Interviewer: What surface of the target does this binder cover?

Designer: An exposed beta strand and the neighboring helices of a NusG-like N-terminal domain-containing protein from Enterobacterales. The 69-residue minibinder pairs its second strand with that strand and lays its first helix against the helices. All structures and binding changes here are computational predictions, not observations.

Interviewer: The target sequence is: MKGWFLLHHSPKAYKQILAGFDRLSVIHYTPLLTVITKRADSKTSVRINQRPLFPAYLFLYFDPEVVHTTKITQLIGVNEFVKIGGKIRPLPEAIITGLRYLEVAEVDKSDQSVSYSNVPVELLAKLEEINEQSEPVNRMASLISFLDGYVRTAF

The starting binder is: QRVLEAKLKDLDAKTAAEKRAAVRPLFRKIYDRASPEDRKRDVNITITFSKNDSGKVDVTLRVEFPDAQ

Predicted structure:
């Protein structure tokens, strides 16, 4: 079943594993926290700082029946797929939509609208709560805990 | 045709972090106004940043409940 999966990887191998994903035709997404800092004494010069929202983690979109998970875990720098409820399983698509909603501030343009469809309100509330946590390890732990709970309520 | 909106006018935000910080309280207002039943619904959400006459930014968060019966 085609879907989004959560992957743990070595940060140092990031560019290398992205090349591997591209070769395998696996779509990848790394949510970023963007901090735009205006340079001193300049109205036109800004410093853009981007960091992963979940360091050492990213999301992959693929069909495990077409590209087996072992093809991905064989890539140097890939550690493992994150298990949700004890199993490697696809994430609700709304997670990705909610994460893109969190990134809206990266589009630093006036007079712009951005829309996100079919997102549960409780999911957005949880993602906002996670985003407020200052320590990245706490953000990831909160996300995994939320996903585990989500799977339990889905049966 | 159920829609909830929240607005912040005259925002003097220069950075992405400041703009993102403005969205959070708007979402909180909408969440607090939503019924417990609505909080379990899927929604369409639109964020608008627009420059106003004073040269500052107005932020609108619009939440639509397309599956409302």
């Amino acid at each position: 079943m085609k879907g989004w999966f959560l992957l743990h990887h070595s940060p140092k191998a990031y560019k290398q594993i992205l090349a591997g994903f591209d070769r395998l035709s696996v779509i990848h997404y790394t949510p970023l926290l963007t901090v735009i800092t205006k340079r001193a004494d300049s109205k036109t010069s800004v410093r853009i700082n981007q960091r992963p929202l979940f360091p050492a983690y990213l999301f992959l979109y693929f069909d495990p029946e077409v590209v087996h998970t072992t093809k991905i875990t064989q890539l140097i720098g890939v550690n493992e797929f994150v298990k949700i409820g004890g199993k490697i399983r696809p994430l609700p698509e709304a997670i990705i939509t909610g994460l893109r909603y969190l990134e809206v501030a990266e589009v630093d343009k006036s007079d712009q609208s951005v829309s996100y469809s079919n997102v549960p309100v409780e999911l957005l509330a949880k993602l906002e709560e996670i985003n407020e946590q200052s320590e990245p390890v706490n953000r990831m732990a909160s996300l995994i805990s939320f996903l585990d709970g989500y799977v339990r309520t889905a049966f | 045709q159920r829609v909830l909106e929240a607005k912040l006018k005259d925002l003097d935000a220069k950075t992405a972090a400041e703009k993102r910080a403005a969205v959070r309280p708007l979402f909180r207002k909408i969440y607090d106004r939503a019924s417990p039943e609505d909080r379990k619904r899927d929604v369409n959400i639109t964020i608008t940043f627009s420059k106003n006459d004073s040269g500052k930014v107005d932020v609108t968060l619009r939440v639509e409940f397309p599956d409302a019966q």

How does the binder mutant K19M/N44V fare?

Designer: It is strongly disfavored by the calculation. Binder K19, in the first helix, has no stable target contact, while N44, in the pairing strand, rests on target S117 and hydrogen-bonds to the N118 backbone. Valine cannot make that side-chain bond, but the mutant has no reliable pose and neither substitution is isolated.

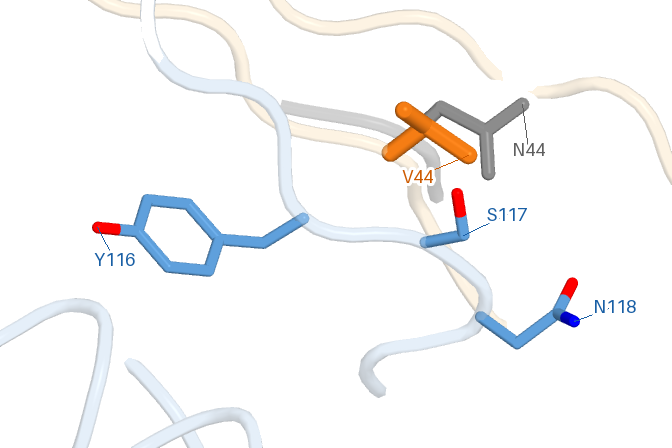
N44V overlaid on the parent pose near target Y116, S117 and N118, with the old side chain gray, the new orange and target residues blue. Only one of the repeated predictions is pictured each time, with dashes for its possible hydrogen bonds; the description keeps to bonds found in a majority of the models.

Interviewer: What about R20H/K51Y?

Designer: Predicted affinity decreases. In the first helix, R20 contacts target L102 and forms a salt bridge with E128. Histidine bonds to the target backbone from L102 to V104 but loses the bridge. On the strand, Y51 keeps the backbone bond to target D111 and adds packing on K109 and S110, while binder I45 leaves target Y116. The losses may outweigh the additions.

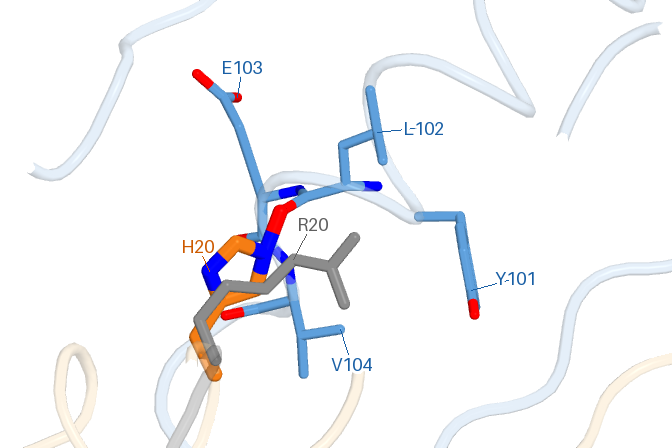
R20H beside target Y101 through V104, with the parent overlaid on the mutant pose.

Interviewer: And A16P/N44H?

Designer: It ranks higher and becomes the parent sequence. In the first helix, A16 only grazes target A105, whereas proline sits against E106. H44 hydrogen-bonds to target S117, replacing asparagine's bond to N118. Binder F27 also gains target V121, although V23 leaves target Y101. Either substitution could be responsible.

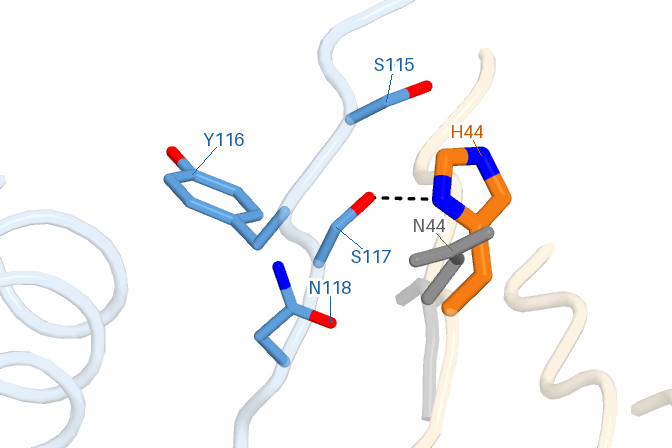
N44H beside target S115 through N118.

Interviewer: What does F49L do in the pairing strand?

Designer: Predicted binding is greatly reduced. Leucine retains the backbone bonds to target D111 and Q112 and even adds contact with V107, so the contacts do not explain the drop.

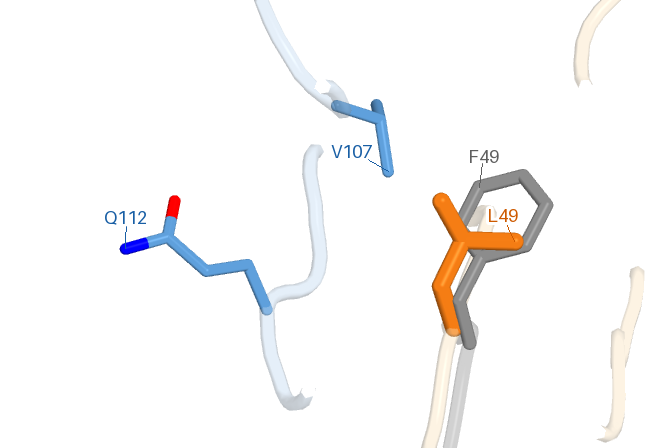
F49L with target V107 and Q112.

Interviewer: How about R20I?

Designer: It is far less likely to bind, by the model. In this parent, R20 lies against target V104; with isoleucine, the binder cannot be placed confidently. A short, branched side chain may lack the reach and hydrogen bonding this site calls for.

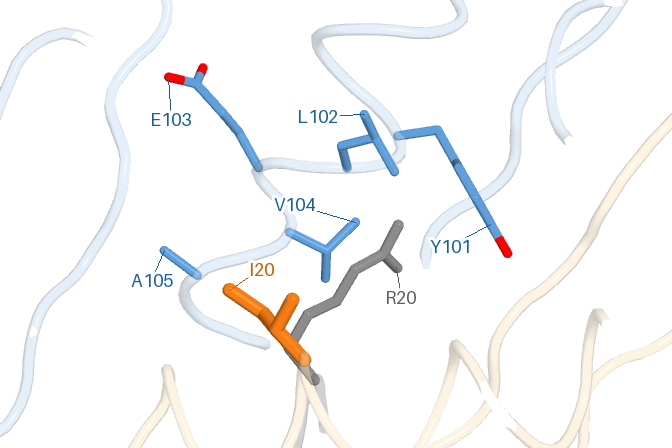
R20I near target Y101 through A105.

Interviewer: What happens with H44S?

Designer: It ranks much lower. Serine still hydrogen-bonds to target S117, so that bond alone seems insufficient. Elsewhere, binder A17 loses target I36, and binder F27 trades target V121 for Y101, suggesting that the helix settles differently.

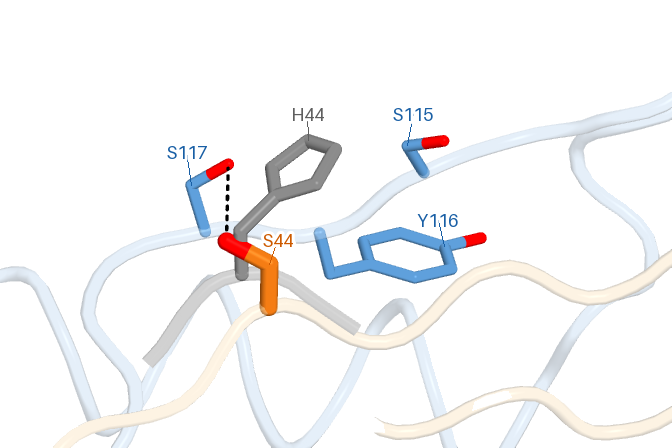
H44S alongside target S115, Y116 and S117.

Interviewer: And I47R, along the same strand?

Designer: Predicted binding is essentially unchanged, and the parent keeps isoleucine. Both residues touch target Y101 and pair with the V114 backbone. Arginine adds a bond to the Y101 backbone, packing on V104 and a salt bridge to E106. The cost of removing water from its charge may offset those gains.

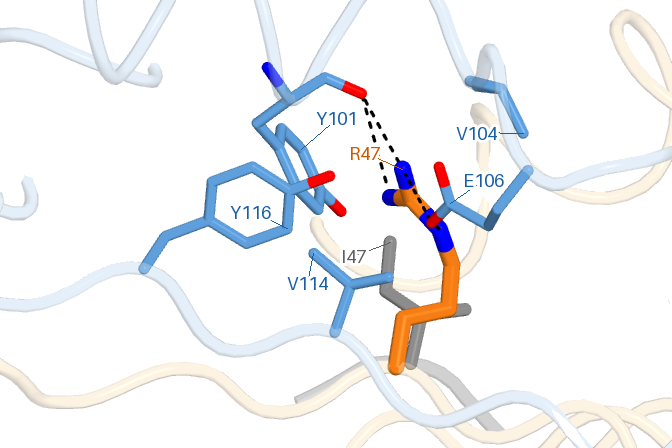
I47R among target Y101, V104, E106, V114 and Y116.

Interviewer: How does R24M fare in the first helix?

Designer: Predicted affinity decreases sharply. R24 only brushes target E128 and E132, while methionine packs against L102 and E128. A positive charge near those glutamates plausibly matters more than added packing.

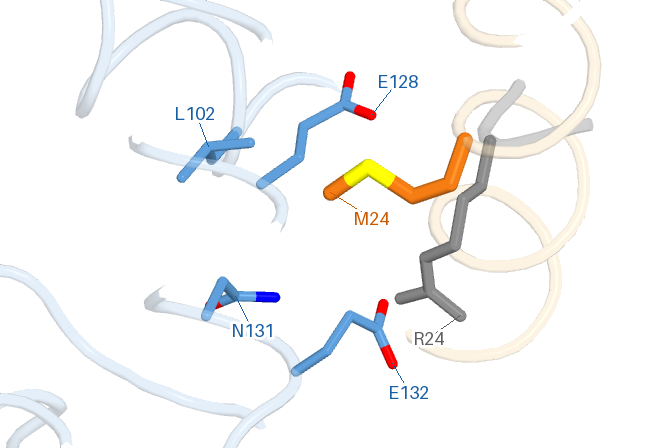
R24M near target L102, E128, N131 and E132.

Interviewer: What about T48Y?

Designer: The calculation disfavors it. This strand threonine hydrogen-bonds to target S113, whereas tyrosine merely leans on it. A small hydroxyl side chain appears to suit the serine opposite better than a bulky ring.

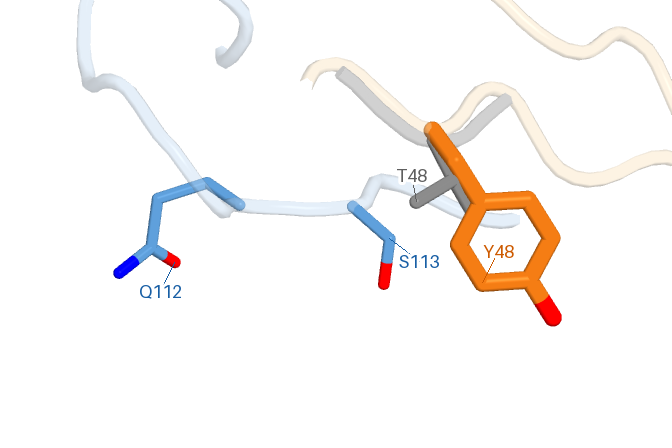
T48Y with target Q112 and S113.

Interviewer: And R20I/D42H?

Designer: It ranks far lower. In the parent, R20 touches target V104 and the loop residue D42 touches target N118; the mutant has no dependable pose. R20I does similar damage alone, so D42H offers no evident rescue.

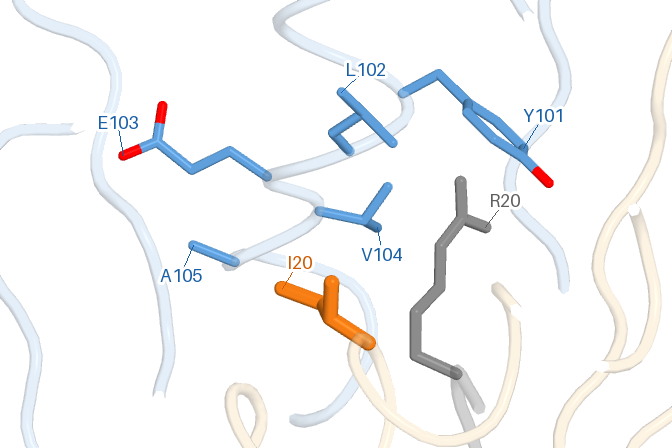
R20I beside target Y101 through A105.

Interviewer: What comes of R39F/I45P?

Designer: Predicted binding is severely reduced, with no convincing bound arrangement. R39, in the second helix, makes backbone bonds to target V121 and E122. I45 contacts target Y101 and Y116 and pairs with the Y116 backbone. Proline lacks the amide hydrogen used in strand pairing, a likely cause, though R39F may contribute.

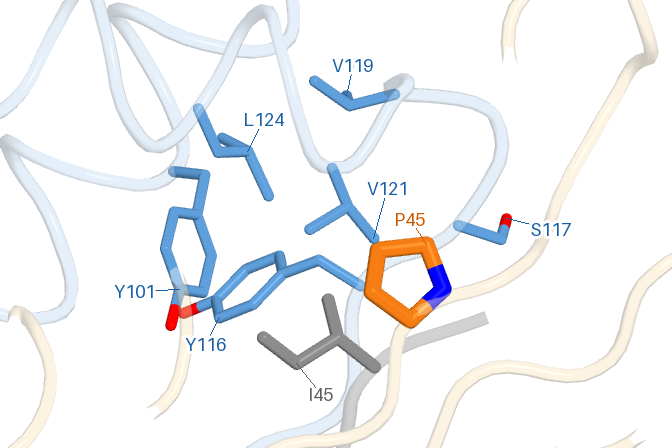
I45P amid target Y101, Y116, S117, V119, V121 and L124.

Interviewer: How does V43S compare?

Designer: Predicted affinity increases, and the substitution joins the parent sequence. At the start of the pairing strand, valine touches target V121. Serine preserves the backbone pairing with target N118 and V119 and adds a side-chain hydrogen bond to the V119 backbone, which may secure this end of the strand.

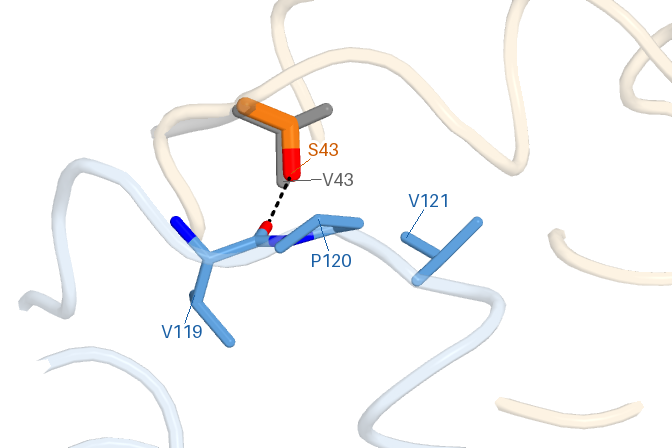
V43S next to target V119, P120 and V121.

Interviewer: And A17V/R24K, both in the first helix?

Designer: The pair is favored by the calculation and carried forward. Alanine touches target I36, while the larger valine reaches T34 as well. Lysine keeps arginine's salt bridge to target E132 and shifts its packing from E132 to E128. Fuller packing with the charge preserved could explain the gain, but the effects cannot be separated.

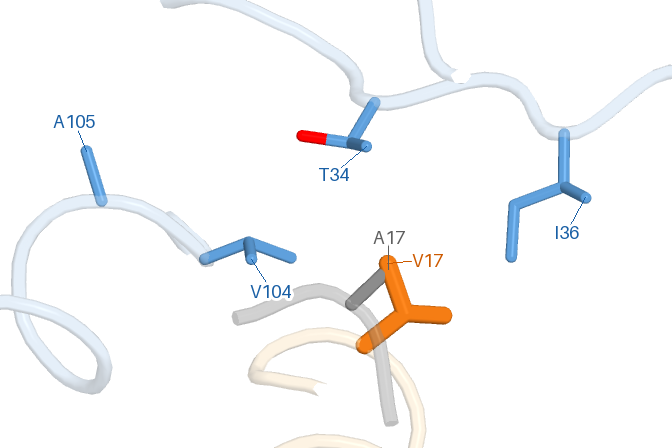
A17V with target T34, I36, V104 and A105.

Interviewer: What about R20V/D42Y?

Designer: By the model, this mutant is much less likely to bind. R20 now bonds to the backbone of target Y101 and L102 and lies against them, V104 and V107, while D42 touches target N118. Neither replacement holds a lasting contact, and binder I47 and F49 lose packing too. This fits a need for arginine at position 20, without clearing D42Y.

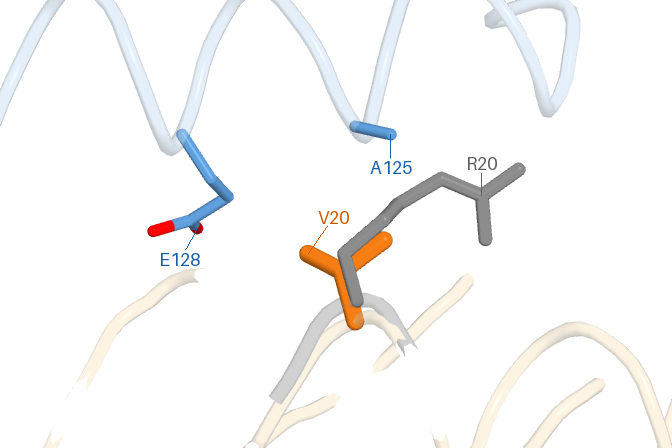
R20V with target A125 and E128, the parent overlaid on the mutant pose.

Interviewer: How does S35T/H44N do?

Designer: It ranks about level, so the parent sequence stays. Binder loop position 35 has no persistent target contact with either residue. N44 trades histidine's bond to target S117 for packing there and a bond to the N118 backbone. Binder S43 loses its side-chain bond to target V119, while binder V63 gains target V121. These exchanges may balance.

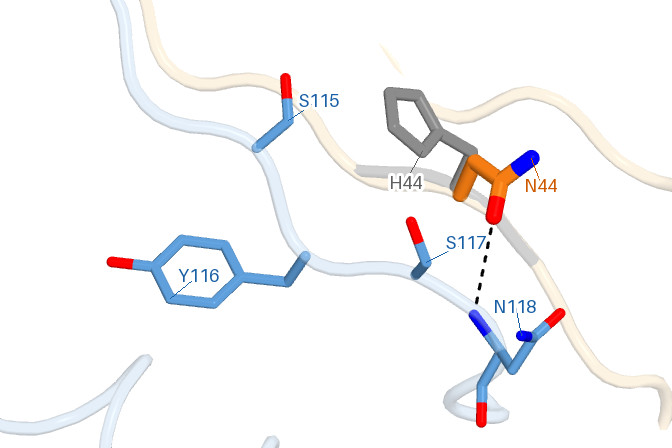
H44N opposite target S115 through N118.

Interviewer: And R41W/S43H?

Designer: The calculation heavily disfavors it and finds no trustworthy pose. In the parent, loop residue R41 skims target V119 through V121, and the S43 hydroxyl bonds to the target V119 backbone. Larger rings may crowd this junction, though either substitution could be the cause.

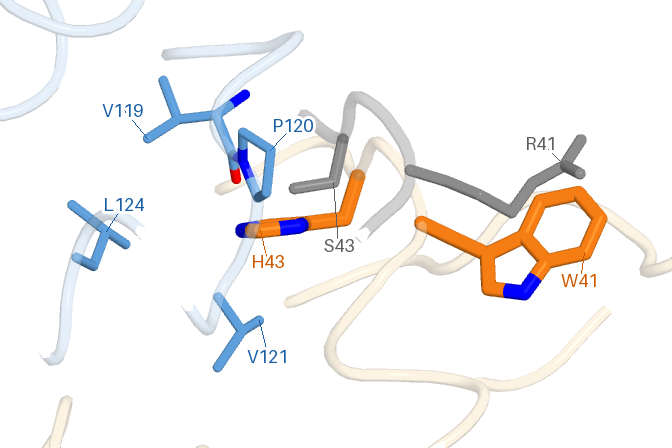
S43H and R41W near target V119, P120, V121 and L124.

Interviewer: What does H44N/V57T give?

Designer: Predicted affinity is about the same, and neither substitution is kept. Binder position 57, in the third strand, holds no steady target contact before or after. N44 again rests on target S117 and bonds to the N118 backbone, and binder S43 again loses its side-chain bond. Asparagine and histidine look roughly interchangeable in this background.

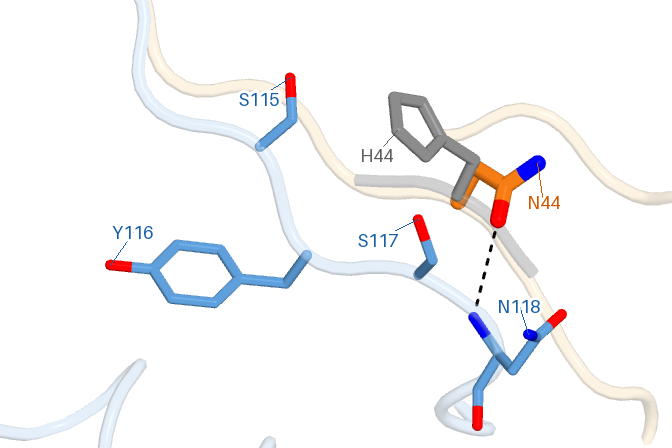
H44N beside target S115, Y116, S117 and N118.

Interviewer: Which design ranks highest overall?

Designer: The one carrying A16P/A17V/R24K/V43S/N44H, which ranks far above the start and has a confidently predicted interface. Its sequence is: QRVLEAKLKDLDAKTPVEKRAAVKPLFRKIYDRASPEDRKRDSHITITFSKNDSGKVDVTLRVEFPDAQ

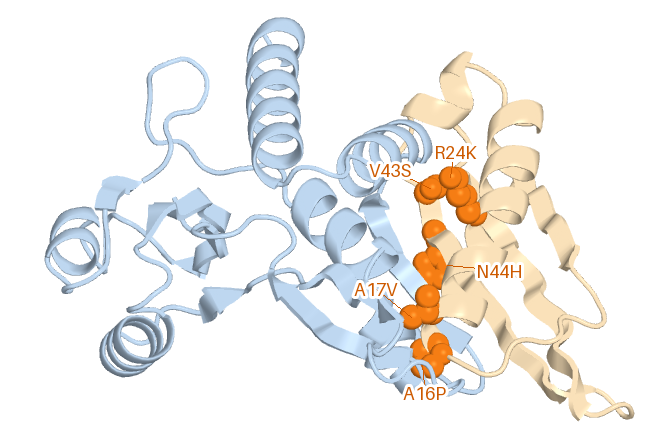
The final complex, with the target pale blue, the binder pale orange and side chains differing from the start as orange spheres.

Interviewer: So what does this target want from a binder?

Designer: The predictions favor a strand, binder positions 43 to 49, paired with the target backbone from Q112 to V119. They prefer serine at 43, histidine or asparagine at 44, threonine at 48 and phenylalanine at 49, while 47 accepts isoleucine or arginine.

On the binder's first helix, they favor arginine at 20, against target Y101 and L102, and a positive charge at 24, near target E128 and E132. Compact P16 and V17 add packing, though each arrives with another substitution. The binder's aromatic F27 and Y31 cover target V121 and A125, but no mutant tests them.

The calculations argue against aliphatic replacements at binder positions 20 and 24, serine at 44, leucine at 49 and a bulky ring at 48. Less certainly, because the substitutions come in pairs, they also discourage proline within the pairing strand and large rings where that strand begins.